# Fitting a minibinder to a CheC-like domain

How can a small protein cover a greasy surface without stranding the polar groups scattered through it? That is the problem at this site on a CheC-like protein domain-containing protein from Methanolobus, where leucine, isoleucine and methionine lie among glutamate, asparagine and serine. Burying hydrocarbon is generally favorable, but a polar group that loses its water needs a new partner.

Target sequence: MNIVLDKFYYDALNEVGNIGMGNATTALSQLVGKSIQVSSSSLSLLKDKDISENLNSEKVGAIVRVMGDMNGGFILVLGKNHSEVLTDMLLKDSPAEDNYMKASAFIEVANILAGSYYNALSKFLNLSIIPSIPVISEGTTDEIFEKSKKHMSGKIDHIFGLKTLFEIKGEDEYHSLSGDMYMLLDTASLQSIIDRIEEMRTR

Starting binder, 84 residues: MLKEILIEYAEEFIEMMKNSAGNSPDFLSKVKKLLEDFRKGKINADEFFFQLSQLLRSYVPPENFKKYLKISAPFYRLLEEVYQ

This is the structural model for those sequences.
């Protein structure tokens, strides 16, 4: 890896993340008519080997290809139990009739997260970044990443990770559910992000 | 083909919104413009899907969420077959 990010770049990307999660909170709450808060941790640069998680190996992932001024992808991963709680809460007044309705509810969460995050990133960097139609994958985190490589629009050179938190208030209950978001990019895309942030530093 | 699937997908939401509460003329105008751009090739499939999704989030009321999923679930199933 030939690119080293200092605190200035991480702070900029974390600000984008905060804006994106705020927008996701509004969009998701409006769509389902319930109080849902979405937040994220600080962004971390990861290596491929560091992504494997062995606790509760069954995960549900939504894989999104990213195009335009960037090439790469976005992956939302939740533990299977947390994904079931999330989709059940989203569908409480409209119970799912089959597995495809549950999958569609999860896809809508991924659409909102990807759309909100990349809309914030696009505005912040003055870039055009378009997320694709999501694909669902189930398995271990490693299996989800292997499937994602088939859907990417470039070589995966860099992976950023964030923890995502969903806080859902039901009628007489409160749920706090965690997931992982990954932003996958090639070196050219990461360099574009760095160049745009550097332009902001030197203005 | 993916293009025809996406057009049918958008048309199902047009029908849903014609029959739903709220002020839908703005939604219908925007979706019809989006469809026109897509048919003419001014925007690609991913861009069309992304913009349609943003419109749906802005205009579909919460009481129609189940109707929304009844349209989107078969669409995602068809896409899985096309992409695989």
């Amino acid at each position: 890896m030939n690119i080293v990010l200092d605190k200035f770049y991480y702070d900029a990307l974390n600000e984008v993340g905060n804006i994106g999660m705020g927008n996701a909170t509004t969009a998701l709450s409006q769509l389902v008519g319930k109080s849902i808060q979405v937040s994220s941790s600080s962004l971390s640069l990861l290596k491929d080997k560091d992504i494997s998680e062995n606790l509760n190996s069954e995960k549900v992932g939504a894989i999104v290809r990213v195009m335009g001024d960037m090439n790469g992808g976005f992956i939302l991963v939740l533990g299977k139990n947390h994904s079931e709680v999330l989709t059940d809460m989203l569908l409480k007044d409209s119970p799912a009739e089959d597995n495809y309705m549950k999958a569609s509810a999860f896809i809508e969460v991924a659409n909102i997260l990807a759309g909100s995050y990349y809309n914030a990133l696009s505005k912040f960097l003055n870039l055009s970044i378009i997320p694709s139609i999501p694909v669902i994958s189930e398995g271990t985190t490693d299996e989800i990443f292997e499937k994602s490589k088939k859907h990417m629009s470039g070589k995966i050179d860099h992976i950023f990770g964030l923890k995502t938190l969903f806080e859902i208030k039901g009628e007489d209950e409160y749920h706090s559910l965690s997931g992982d978001m990954y932003m996958l990019l090639d070196t050219a895309s990461l360099q574009s992000i760095i160049d745009r942030i550097e332009e902001m530093r030197t203005r | 083909m993916l293009k025809e699937i996406l057009i049918e997908y958008a048309e199902e939401f047009i029908e849903m919104m014609k029959n739903s509460a709220g002020n839908s003329p703005d939604f219908l105008s925007k979706v019809k413009k989006l469809l026109e751009d897509f048919r003419k090739g001014k925007i690609n499939a991913d861009e069309f899907f992304f913009q349609l999704s943003q419109l749906l989030r802005s205009y579909v009321p919460p009481e129609n969420f189940k109707k929304y999923l009844k349209i989107s679930a078969p669409f995602y199933r068809l896409l899985e077959e096309v992409y695989q």

All structures and binding effects here are computed estimates, and none has been tested by experiment.

The binder faces the target mainly with helices 3 and 4. Each round mutates the parent sequence, meaning the best design so far, and only a variant that outperforms it takes its place. Mutations always refer to the binder.

## Round 1: Y76L

Q: What happens when Tyr76 in helix 4 becomes leucine?

A: The modelled interface deteriorates sharply. Tyr76 lies against target Ser104, Ile107 and Ile133 and hydrogen-bonds to Glu108 and Asn111. With leucine, the binder cannot be placed reliably. The likely reason is that leucine supplies neither the broad ring nor the hydroxyl that this mixed patch accommodates.

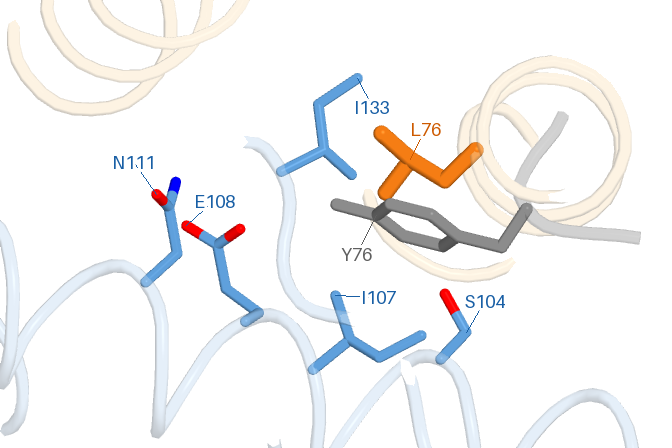
Y76L near target Ser104, Ile107, Glu108, Asn111 and Ile133, with the old side chain gray, the new one orange and target residues blue. Throughout, dashed lines are the polar contacts of just the one model drawn; a bond that most other predictions lack is treated as absent in the text.

## Round 2: R57L

Q: How does leucine fare in place of Arg57 in helix 3?

A: It outperforms arginine in silico. Arg57 rests against target Ile112, whereas Leu57 reaches both Ile112 and Leu31. These neighbors are nonpolar, so a hydrocarbon side chain probably suits them better than a charged one. R57L joins the parent sequence.

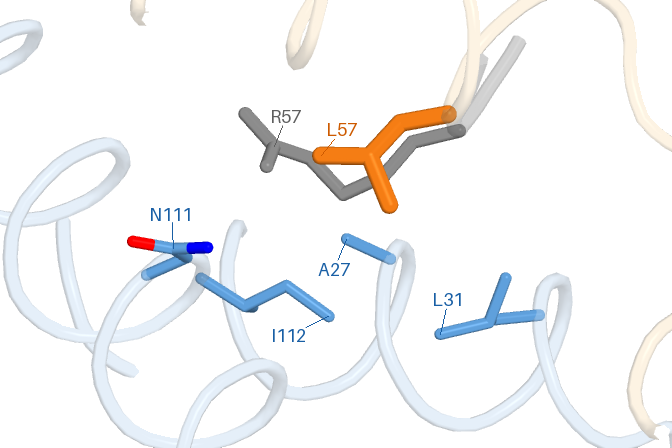
R57L with target Ala27, Leu31, Asn111 and Ile112.

## Round 3: F50Y

Q: What does a hydroxyl do on the ring of Phe50 in helix 3?

A: The predicted result is essentially unchanged. Either ring sits against target Ile130 and Pro131, and the hydroxyl finds no hydrogen-bond partner on the target. Binder Lys70 picks up target Met101 without evident benefit. Phe50 stays.

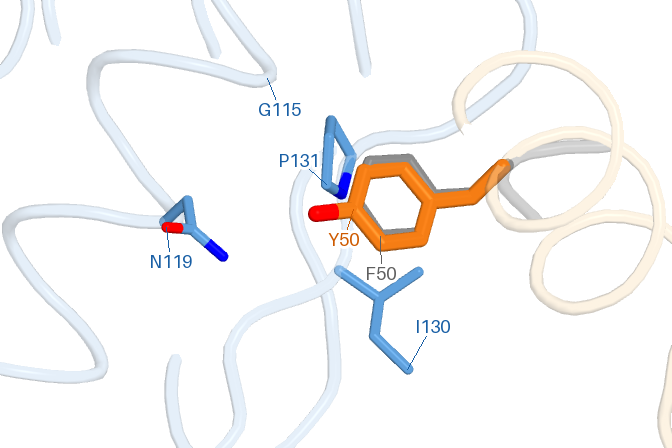
F50Y with target Gly115, Asn119, Ile130 and Pro131.

## Round 4: L57V + F65H

Q: What follows from valine at 57 and histidine at 65, in helix 4?

A: The pair is expected to hurt badly. Val57 keeps target Ile112 but loses Leu31. His65 retains Phe65's contacts with target Leu31 and Leu90, gives up Val32 and hydrogen-bonds to Glu108. A polar ring may be a poor match for these greasy neighbors despite the new bond, but this round cannot divide the blame.

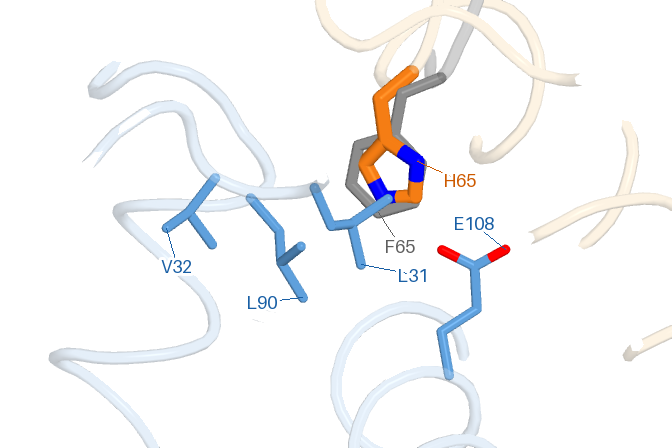
F65H with target Leu31, Val32, Leu90 and Glu108.

## Round 5: L6I + R77M

Q: How does the design respond to isoleucine at 6, in helix 1, and methionine at 77, in helix 4?

A: It underperforms by a wide margin in silico. Leu6 only grazes target Ile133, and Ile6 makes no lasting contact. Met77 leans on target Tyr100 just as Arg77 does. Elsewhere, binder Phe49 loses target Asn111 and Pro134, hinting at a shifted fit that cannot be traced to either mutation alone.

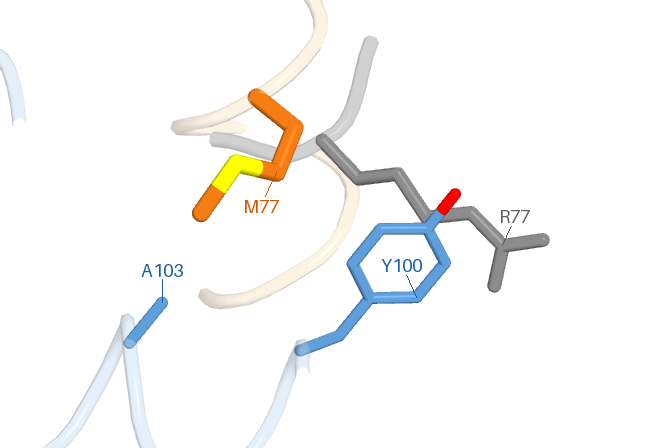
R77M with target Tyr100 and Ala103.

## Round 6: Y68R + L79M

Q: What comes of arginine at 68 and methionine at 79, both in helix 4?

A: The modelled interface improves. Tyr68 touches and hydrogen-bonds to target Glu108; Arg68 lies along both Glu108 and Ile112. Its positive charge plausibly complements the glutamate, although no salt bridge appears. Met79 keeps Leu79's contact with target Ile133, and binder Ser53 gains a hydrogen bond to target Asn111. The mutations share the credit, and both enter the parent sequence alongside R57L.

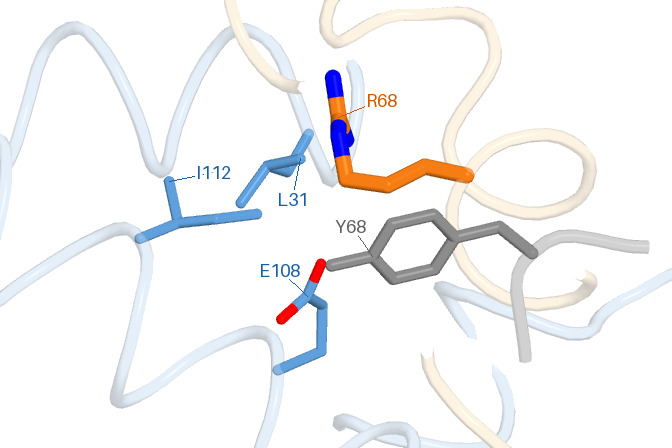
Y68R with target Leu31, Glu108 and Ile112.

## Round 7: K66R + S72R

Q: What if Lys66 and Ser72 in helix 4 both become arginine?

A: Predicted binding suffers greatly. Arg66 keeps the lysine's contact with target Leu91 and adds hydrogen bonding to Ser94. Arg72 replaces the serine's hydrogen bond to target Glu108 with a salt bridge. However, binder Phe49 loses target Ser132 and Pro134, and binder Ala73 loses target Met101. The added bulk may be prying the surfaces apart.

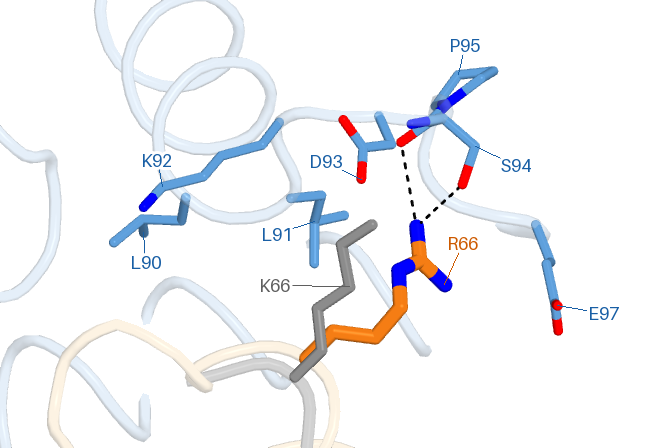
K66R beside the target stretch from Leu90 to Pro95, and Glu97.

## Round 8: F65V + K66R

Q: How does valine at 65 work together with arginine at 66?

A: The modelled interface deteriorates severely. In the current parent sequence, Phe65 nestles among target Leu31, Leu90, Ala105, Glu108 and Val109. Valine merely brushes the leucines, and binder Arg68 loses target Glu108 and Ile112. Arg66 bonds to target Ser94 and Glu97, which apparently cannot offset an underfilled pocket.

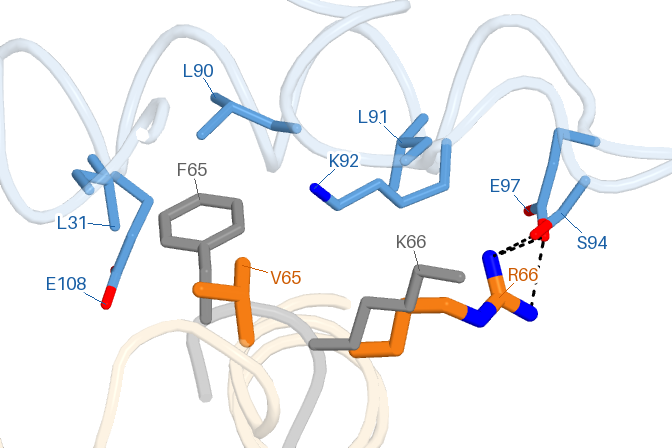
F65V + K66R with target Leu31, Leu90, Leu91, Ser94, Glu97 and Glu108.

## Round 9: K66R

Q: What does arginine at 66 do by itself?

A: It ties with the parent sequence in silico, so Lys66 stays. Arg66 still touches target Leu91, and adds hydrogen bonds to that residue's backbone and to Ser94, plus a salt bridge to Glu97. Water may compete well for these loop-side interactions. The tie points to S72R and F65V as the main liabilities in rounds 7 and 8.

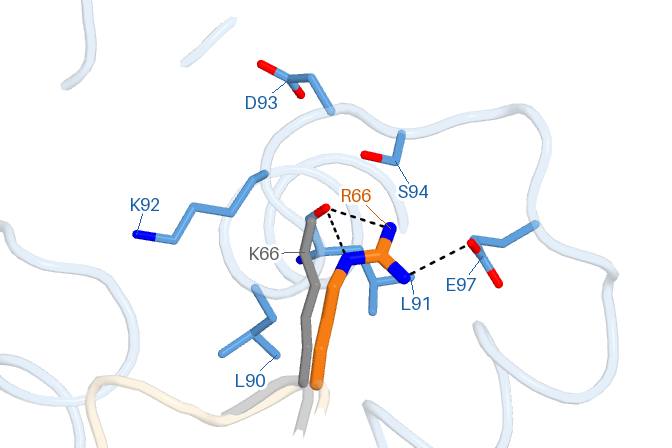
K66R with target Leu90 through Ser94, and Glu97.

## Round 10: L57R + S72R

Q: What results from restoring Arg57 while placing arginine at 72?

A: The combination is expected to hurt considerably. Arg57 only skims target Ile112, Gly115 and Ser116, where Leu57 sits firmly on Ile112. Arg72 again forms a salt bridge to target Glu108, and binder Phe49 again loses target Ser132. Both mutations may contribute, since round 2 favors leucine at 57 and round 7 casts doubt on a long side chain at 72.

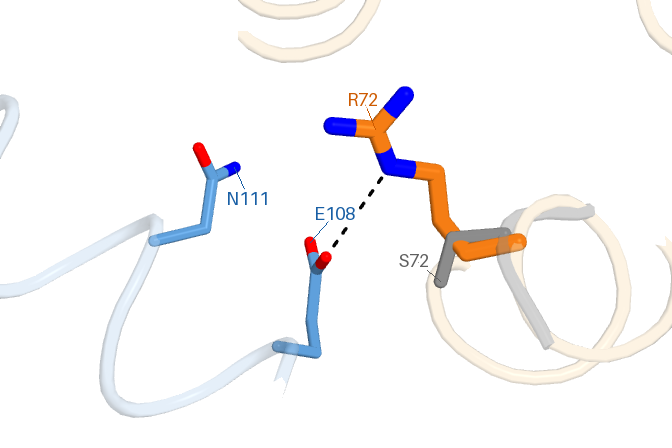
S72R with target Glu108 and Asn111.

## Round 11: F49I

Q: How does isoleucine compare with Phe49 in helix 3?

A: It underperforms drastically in silico. Phe49 spans target Asn111 and the loop residues Ser132, Ile133 and Pro134, while the isoleucine variant yields no dependable binding arrangement. Both side chains are hydrophobic, so the ring's reach and flat shape probably matter.

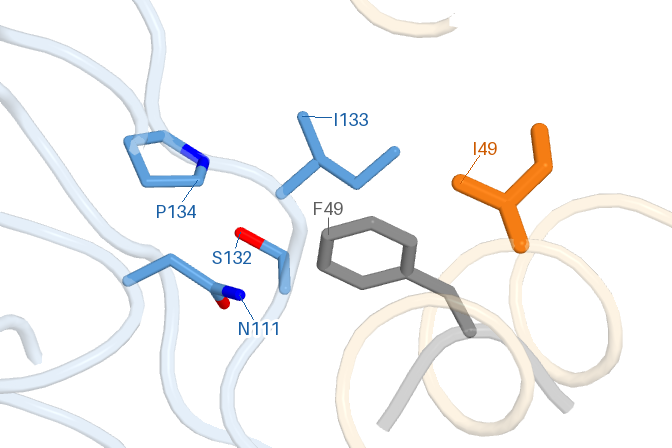
F49I with target Asn111, Ser132, Ile133 and Pro134.

## Round 12: E47D + E80D

Q: What happens when Glu47 in helix 3 and Glu80 in helix 4 shorten to aspartate?

A: The modelled interface holds level, and the glutamates stay. Asp47 preserves the contact with target Ile130, while Asp80 loses only a faint touch on target Ile107 and Ile136. With charge conserved, length seems unimportant at these positions.

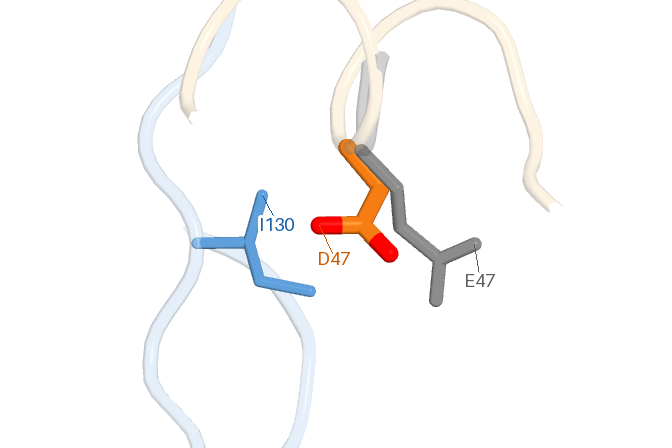
E47D with target Ile130.

## Round 13: L57V + R77N

Q: What is the effect of valine at 57 with asparagine at 77?

A: Little change in binding is predicted, and neither mutation is kept. Val57 has only slight contact with target Ile112, and Asn77 leaves target Tyr100 to graze Ser104. This tolerance of valine makes F65H the likelier problem in round 4. Arg77 also looks dispensable, though round 5 remains unresolved.

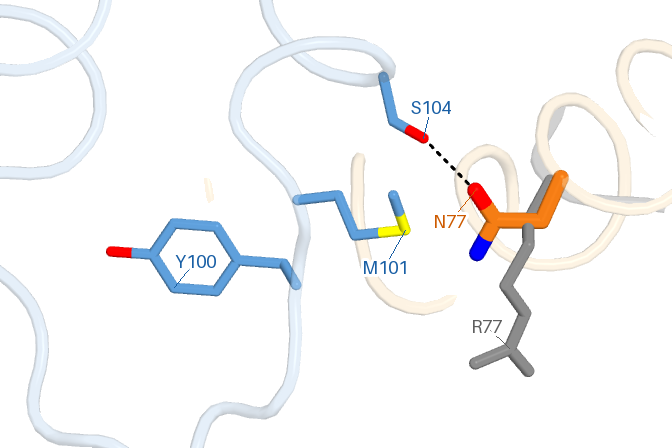
R77N with target Tyr100, Met101 and Ser104.

## Round 14: E47D + K66R

Q: What do aspartate at 47 and arginine at 66 do in combination?

A: They are expected neither to help nor to hurt, so the parent sequence stands. Asp47 still meets target Ile130, and Arg66 repeats its polar links to target Leu91, Ser94 and Glu97. Once more, extra bonds bring no predicted advantage.

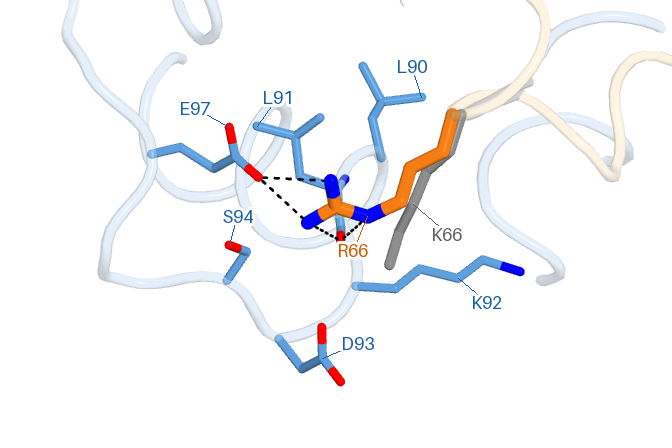
K66R beside target Leu90 through Ser94, and Glu97.

## Round 15: F50Y

Q: How does tyrosine at 50 behave now that the parent sequence includes Y68R + L79M?

A: This time the modelled interface deteriorates. The ring keeps target Pro131 but trades Ile130 for Gly115, and Tyr50 hydrogen-bonds to the backbone of target Asn119. Binder Phe49 also loses target Ser132. Satisfying the hydroxyl may pull the ring off its nonpolar seat. The contrast with round 3 suggests that the effect depends on the surrounding sequence.

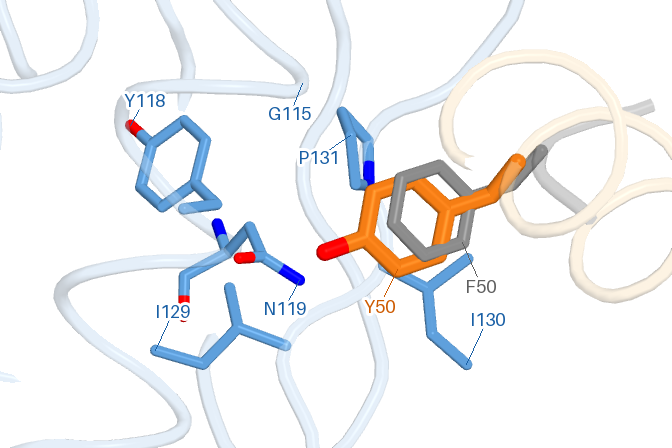
F50Y with target Gly115, Tyr118, Asn119, Ile129, Ile130 and Pro131.

## Round 16: R68M

Q: What happens when methionine replaces Arg68?

A: The variant heavily underperforms in silico. Met68 stays against target Glu108 but swaps Ile112 for Leu31, and binder Ser53 loses its hydrogen bond to target Asn111. Unlike arginine or the original tyrosine, methionine offers the glutamate neither a charge nor a hydrogen-bond donor, which may explain the loss.

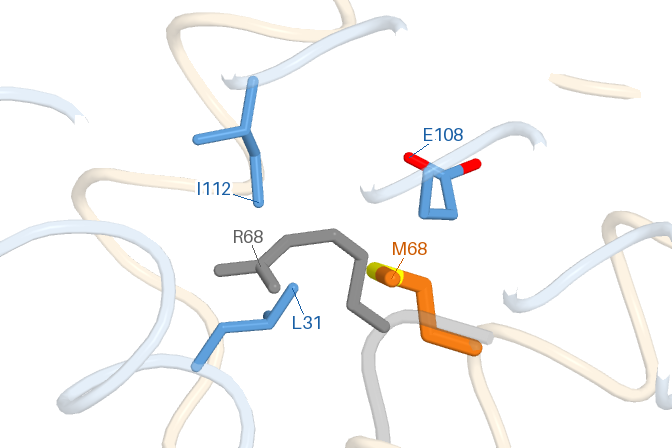
R68M with target Leu31, Glu108 and Ile112.

## Round 17: F38L

Q: How does the binder take leucine in place of Phe38 in helix 2?

A: The mutation is expected to hurt substantially. Neither side chain makes sustained contact with the target, yet binder Phe49 loses target Ser132 and Pro134, and binder Phe75 loses target Ile133. The effect is presumably indirect: Phe38 may brace the binding helices from within.

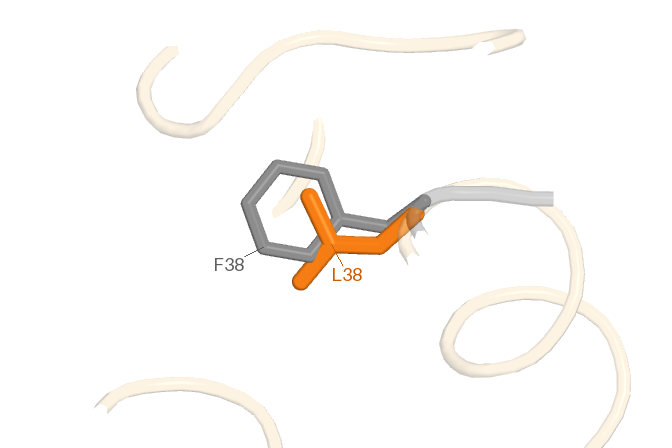
F38L, with no target residue near enough to be drawn.

## Round 18: A73V

Q: What does valine do in place of Ala73 in helix 4?

A: The modelled interface deteriorates markedly. Ala73 fits against target Met101, whereas Val73 meets Tyr100 instead, and binder Phe49 loses target Ser132 and Pro134. A branched side chain may be too bulky here, and valine also favors a helix less than alanine does.

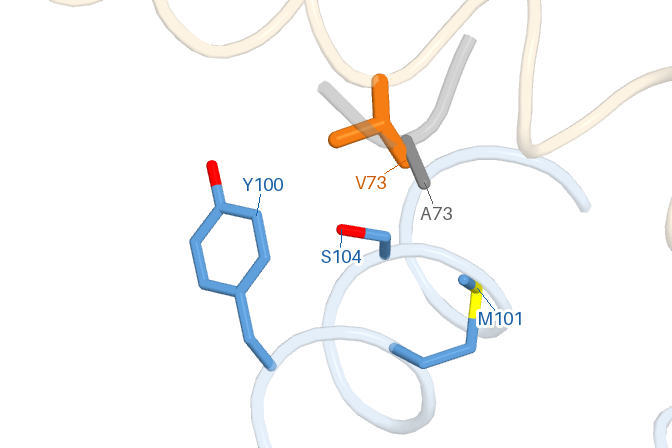
A73V with target Tyr100, Met101 and Ser104.

## The final design: R57L + Y68R + L79M

The best design is the one reached in round 6. It far outperforms the starting binder in silico, and its interface is predicted with confidence.

Final sequence: MLKEILIEYAEEFIEMMKNSAGNSPDFLSKVKKLLEDFRKGKINADEFFFQLSQLLLSYVPPENFKKRLKISAPFYRLMEEVYQ

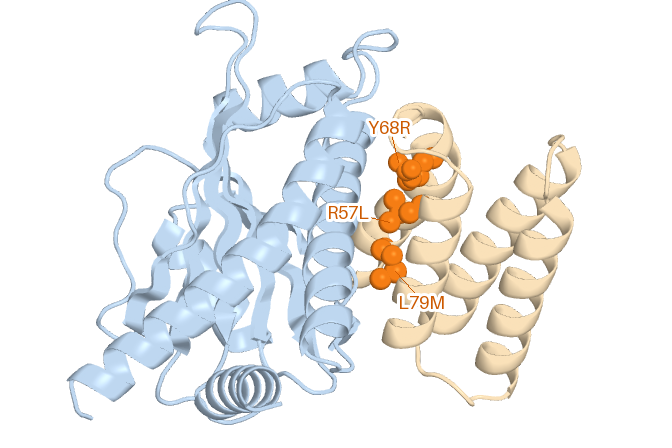
The final complex, with the target pale blue, the binder pale orange and the side chains that differ from the start as orange spheres.

## What this target wants from a binder

The predictions favor aromatic anchors on the binder: Phe49 over target Asn111 and the Ser132 to Pro134 loop, Phe65 in the pocket lined by target Leu31, Leu90 and Val109, and Tyr76 against target Ile107, bonded to Glu108. Smaller replacements fare poorly in the models. Binder Phe50 is best left without a hydroxyl, and Phe38 seems to provide internal support.

Around these anchors, the models prefer a nonpolar residue at binder position 57, facing target Ile112, and a polar partner for target Glu108 at position 68. Arginine serves there, accompanied by Met79 on target Ile133, whose separate contribution is unknown. Binder positions 72 and 73 appear to need small side chains such as serine and alanine, while 47, 66 and 80 tolerate conservative swaps.

The predictions argue against shrinking the anchors, crowding the close-fitting face of helix 4, and giving up well-fitted nonpolar contact for an extra hydrogen bond or salt bridge.